# Substitutions in a minibinder against oligoribonuclease

The starting design was a 66-residue minibinder: VNDDYPFTEEQEESYRRAAEELAERYAEDYPDEGEDGEFDYELIFYNDDGRAEFDLLIYPRRRRRQ

Its target was oligoribonuclease, an enzyme that degrades very short RNAs: MPVESDLLVWMDLEMSGLAIERERILEIAVIVTDGQLEILAEGPEIVVHQPDSLLDAMDDWNKQHHGASGLVDRVRASTISEAEAERQVLEFVAAHVPARAAPLAGNSVHQDRLFLAKYMPQVEKYLHYRNVDVSTLKELVRRWHPQAYAGRPTKRGSHRALGDIRESIDELRYYRRAVFVPST

Every structure and change in binding described here came from a computational model of the interface, and none was measured.

The binder met the target through a helix, two strands and their loops. Along its helix, Y15 lay among target L18, I20, L114 and F115, while R17, R25 and D29 formed salt bridges with target E21, E124 and R100, respectively. Its second strand laid F54 and L56 against target H110 and L114. Binder Y26, Y30, E33, F39 and P60 gathered around target Y129.

1. F54L replaced a phenylalanine in the binder's second strand that rested against target H110, Q111 and L114. The variant was predicted to associate more readily than the starting design and became the best design so far. The leucine kept target H110 and Q111 but let go of L114, while binder Y5 gained contact with target L18 and D59, including a hydrogen bond to the latter. The smaller side chain may have let neighboring parts of the binder settle closer.

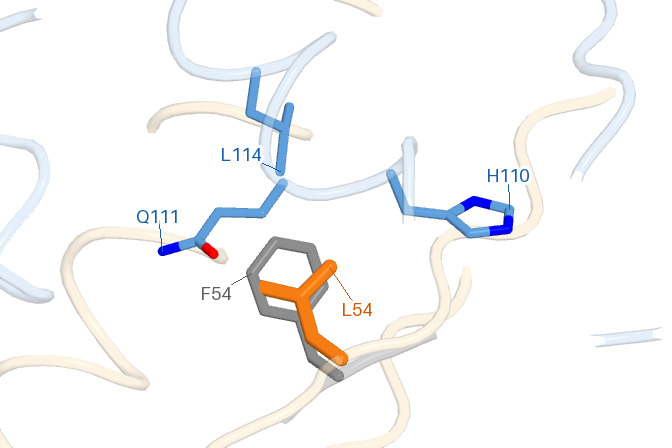
F54L beside target H110, Q111 and L114, with the old side chain in gray, the new one in orange and target residues in blue. In every panel, a dashed line is a polar contact in that particular model; the discussion ignores those that don't recur across predictions.

2. S14A+E53F+L54F changed a helix serine touching target E21, a strand glutamate hydrogen-bonded to target S108, and the leucine against target H110 and Q111. Predicted binding went down, and the set was dropped. Binder A14 still touched target E21 and binder F54 regained target L114, but position 53 lost its partner. Binder Y5 and A52 also lost target N62 and L18, respectively. Undoing step 1 plausibly contributed, though no substitution was isolated here.

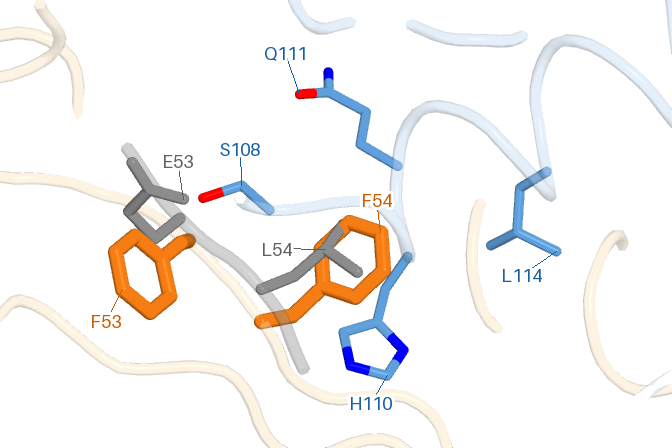
L54F and E53F with target S108, H110, Q111 and L114.

3. S14G removed the small helix side chain that leaned on target E21. Its computed effect on binding was favorable, and it was carried forward. The glycine only grazed target I20 and E21, and binder Y5 lost contact with target W61. These contacts did not explain the gain, although the helix may have benefited from extra room.

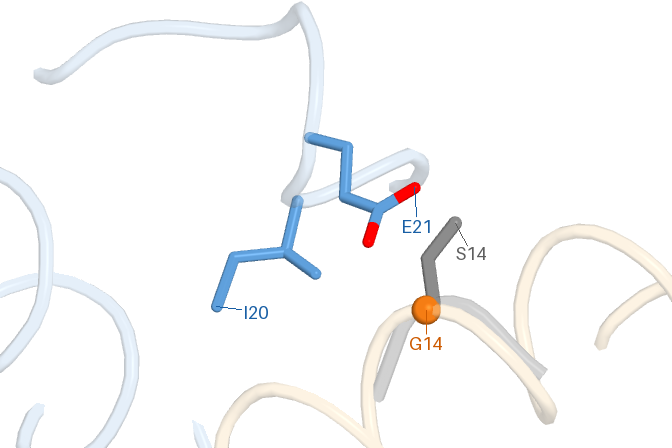
S14G next to target I20 and E21.

4. Y30M replaced a loop tyrosine that lay against target R100 and Y129 and hydrogen-bonded to the backbone of target L127. Between this variant and the best design so far, the better predicted binder was the latter. Methionine preserved the packing but had no hydroxyl for the hydrogen bond. Binder D29 also lost its backbone bond to target R100, and binder E33 left target Y129, suggesting that the tyrosine had organized this loop.

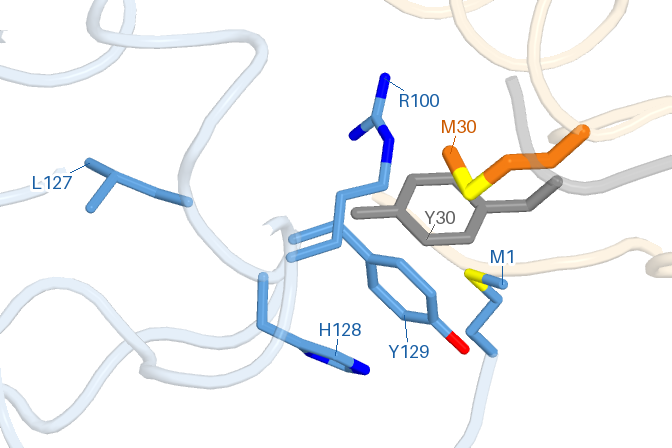
Y30M among target R100, L127, H128 and Y129.

5. Q11H exchanged a helix glutamine that touched target L18 and A19. Against the target, the variant was predicted to perform on par with the best design so far, and it was not kept. Histidine touched the same residues, so either polar side chain seemed able to cover this spot.

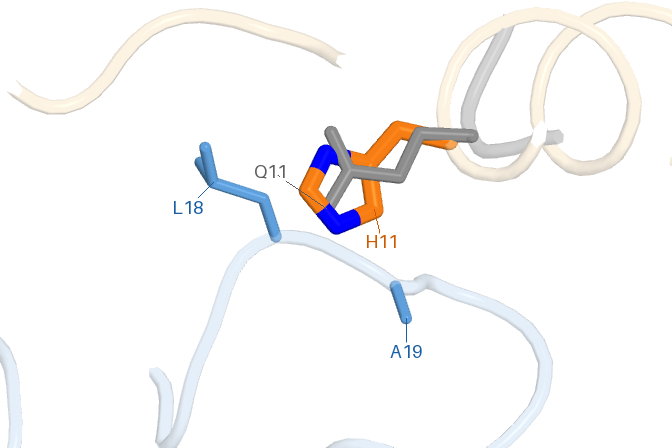
Q11H beside target L18 and A19.

6. E53K reversed the charge of the strand residue hydrogen-bonded to target S108. The variant was expected to associate about as readily as the best design so far, which stayed in place. Lysine also bonded to target S108. A serine hydroxyl can both donate and accept hydrogen bonds, which may explain why either charge was tolerated.

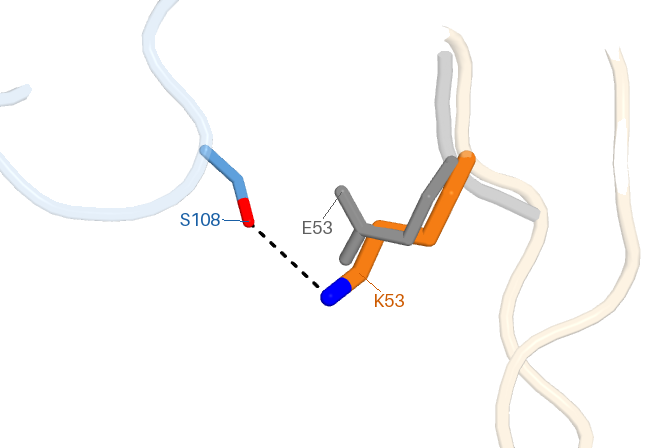
E53K with target S108.

7. G14S+Y15K+E33L altered the glycine near target I20 and E21, a loop glutamate hydrogen-bonded to target Y129, and the helix tyrosine. That tyrosine nestled among target L18, I20, L114 and F115, bonding to target Q111 and the L18 backbone. Computed binding fell steeply, and the set was discarded. Binder S14 added hydrogen bonds to target I20 and E21, but the lysine retained only target Q111 and L114, and the leucine touched target Y129 without bonding. The new polar contacts apparently could not repay the losses, though each substitution's share was unresolved.

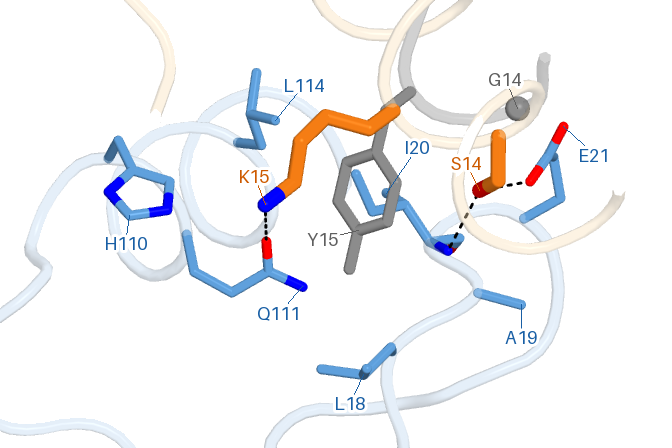
Y15K and G14S near target L18, A19, I20, E21, Q111 and L114.

8. E12K+E53Y+L54F changed a helix glutamate with no lasting target contact, the glutamate bonded to target S108, and the leucine on target H110 and Q111. The modelled effect on binding was unfavorable, so none was retained. Neither K12 nor Y53 of the binder engaged the target steadily. As in step 2, the phenylalanine regained target L114 while binder A52 lost target L18. Aromatic rings at 53, 54 or both may have seated the strand less well.

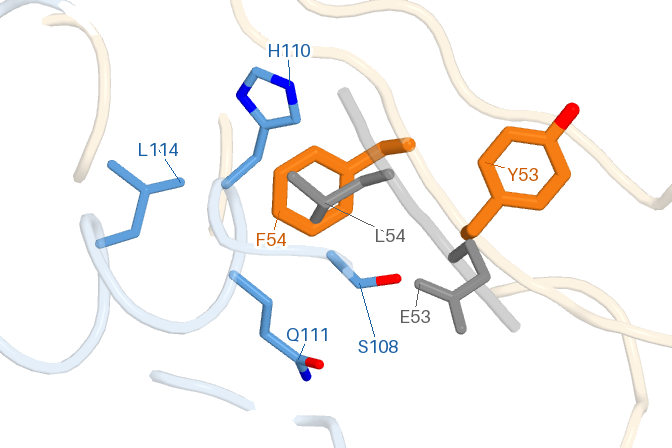
L54F and E53Y with target S108, H110, Q111 and L114.

9. E33D shortened the loop glutamate that both touched and hydrogen-bonded to target Y129. Neither the variant nor the best design so far emerged as the better predicted binder, and glutamate stayed. Aspartate kept the hydrogen bond without the packing, suggesting that this packing contributed little.

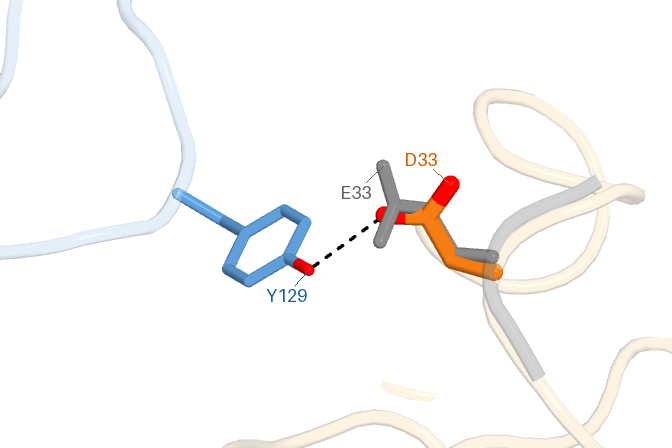
E33D beside target Y129.

10. Y15K, now alone, replaced the tyrosine surrounded by target L18, I20, Q111, L114 and F115. In the prediction, the variant performed far worse than the best design so far and was set aside. Lysine maintained hydrogen bonds to target L18 and Q111, yet its packing shrank to target I20 and L114. A thin, charged chain was probably a poor replacement for a broad ring in this largely hydrophobic pocket, which could also account for much of step 7.

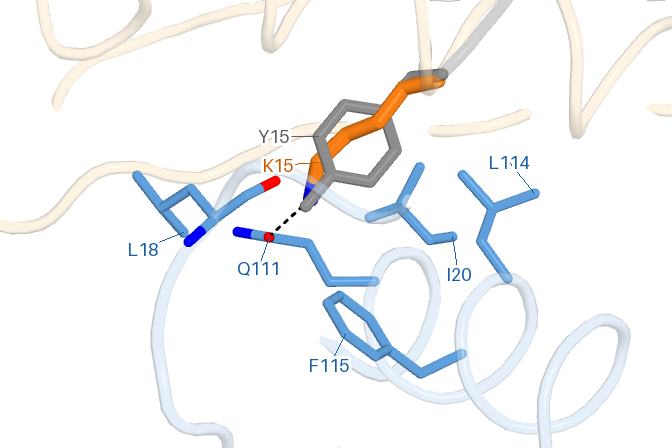
Y15K among target L18, I20, Q111, L114 and F115.

11. L22W enlarged a helix leucine that sat against target R113 and A117. The variant was predicted to associate far less readily than the best design so far, so leucine remained. Tryptophan kept those partners, added target L114 and E124, and hydrogen-bonded to the latter, but binder Y15 lost target L114. The bulky ring may have disturbed the tyrosine's fit, costing more than its extra contacts supplied.

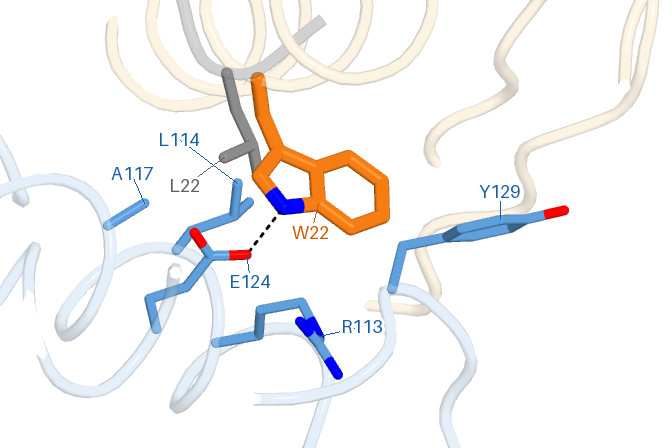
L22W with target R113, L114, A117, E124 and Y129.

12. Y15A put a methyl group in place of the tyrosine side chain that spanned target L18, I20, Q111, L114 and F115. Predicted binding went sharply down, and the substitution was rejected. Alanine merely brushed target I20 and L114, and a new contact between binder L54 and target L114 did not compensate. Since no charge was introduced, losing the ring and its hydroxyl appeared sufficient to do the damage.

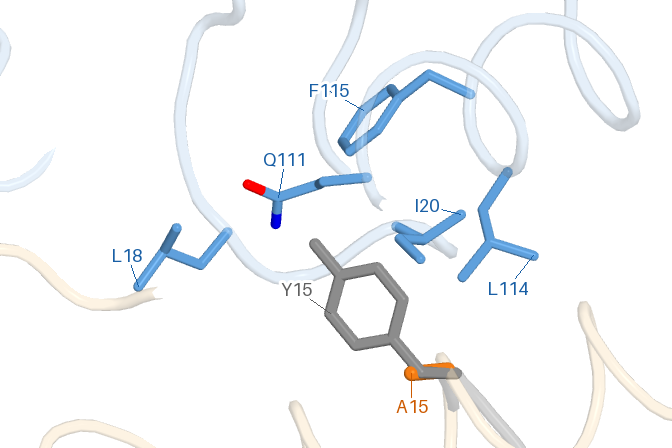
Y15A among target L18, I20, Q111, L114 and F115.

13. P60V replaced a second-strand proline resting on target Y129. The computed effect on binding was strongly unfavorable, and proline was retained. Valine made no stable target contact, binder F39 lost target Y129, and binder Y30 lost its bond to the target L127 backbone. Proline's rigid ring probably helped position the whole cluster.

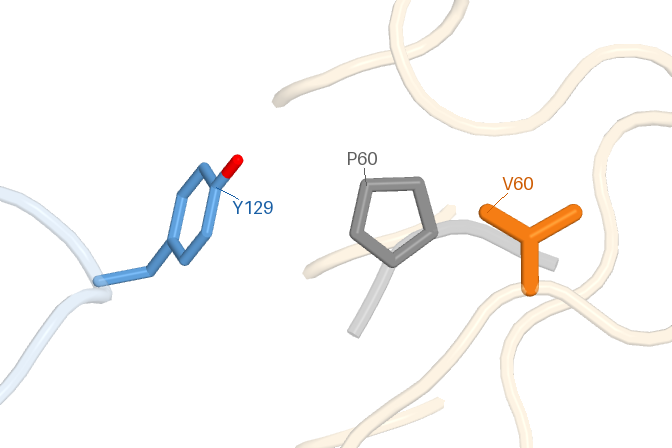
P60V beside target Y129.

14. Q11H+E20Q+E53K changed the glutamine on target L18 and A19, a helix glutamate without a steady target partner, and the glutamate bonded to target S108. Compared with the best design so far, the variant was the better predicted binder and took its place. Histidine kept the same contacts, binder Q20 remained unengaged, and lysine only skimmed target S108, while binder Y5 regained target W61. Q11H and E53K had each been neutral alone and E20Q was not tried separately, so none could claim the credit. Reduced negative charge might have helped, but the contacts offered no clear explanation.

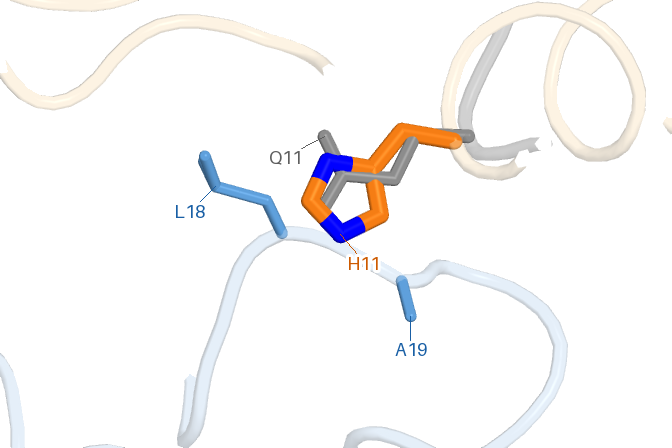
Q11H with target L18 and A19.

15. E24D+E33D+D48E swapped acidic residues at a helix position with no regular target contact, the loop position bonded to target Y129, and a first-strand position near target E139. The variant's modelled performance was about level with the best design so far, which was kept. Binder D33 both touched and bonded to target Y129, binder Y30 gained target H128, and binder E48 still faced the like charge of target E139. Preserving every charge probably left the interface much as it was.

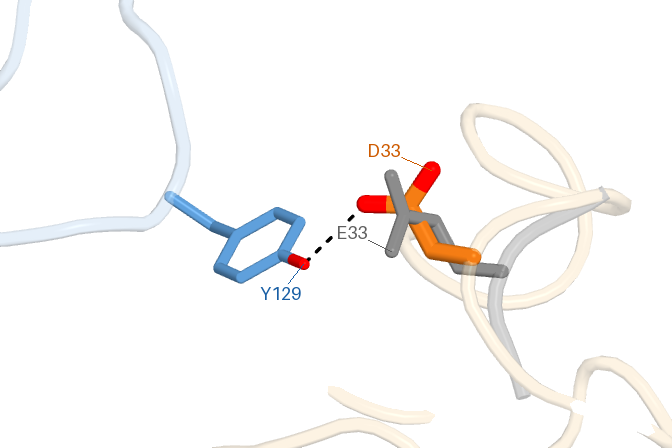
E33D next to target Y129.

16. R25Q+A52P+I58V replaced the helix arginine paired with target E124, a strand alanine on target L18, and a strand isoleucine grazing target Y129. The variant was predicted to associate far less readily than the best design so far and was dropped. Glutamine lost the salt bridge, proline left target L18, and valine still scarcely reached target Y129. Binder D29 gained a salt bridge to target K125, but binder Y15 lost packing against target L18 and F115 and its bond to target Q111. The missing arginine or a proline-distorted strand could have been responsible.

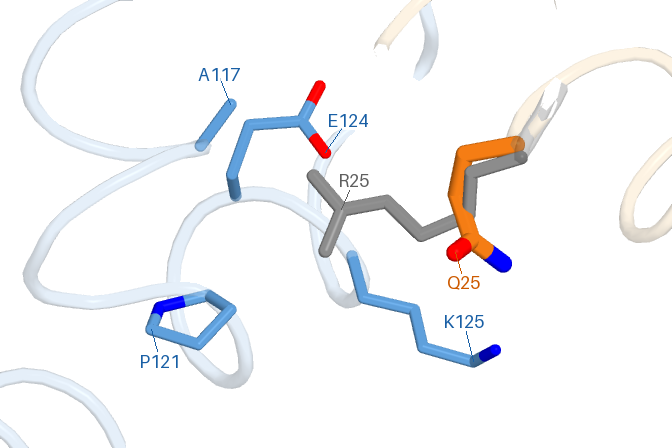
R25Q near target A117, P121, E124 and K125.

The best design overall came from step 14 and carried Q11H+S14G+E20Q+E53K+F54L. It was predicted to bind far better than the starting design, with a confidently modelled interface.

Its sequence was: VNDDYPFTEEHEEGYRRAAQELAERYAEDYPDEGEDGEFDYELIFYNDDGRAKLDLLIYPRRRRRQ

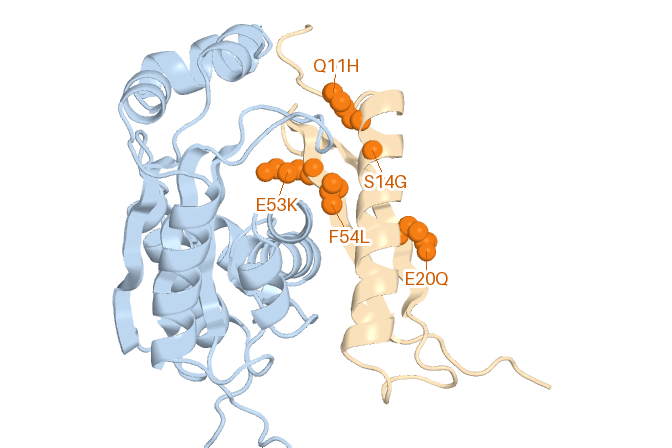
The final complex, with the target in pale blue, the binder in pale orange and side chains that differ from the start as orange spheres.

The predictions favored a binder with two anchors. One was tyrosine at binder position 15, filling the pocket formed by target L18, I20, Q111, L114 and F115. The other was the cluster around target Y129, apparently supported by binder P60 and the hydrogen-bonding Y30. Between them, the predictions preferred modest bulk on the binder: leucine at 22 and 54, and glycine at 14. Position 11 accepted glutamine or histidine, 33 either acid, and 53 either charge, with H11, Q20 and K53 favored together.

They argued against lysine or alanine at binder position 15, tryptophan at 22, methionine at 30 and valine at 60. Less certainly, because the evidence came from combined substitutions, they favored avoiding aromatics at 53 and preserving both binder A52 and the salt bridge from binder R25 to target E124.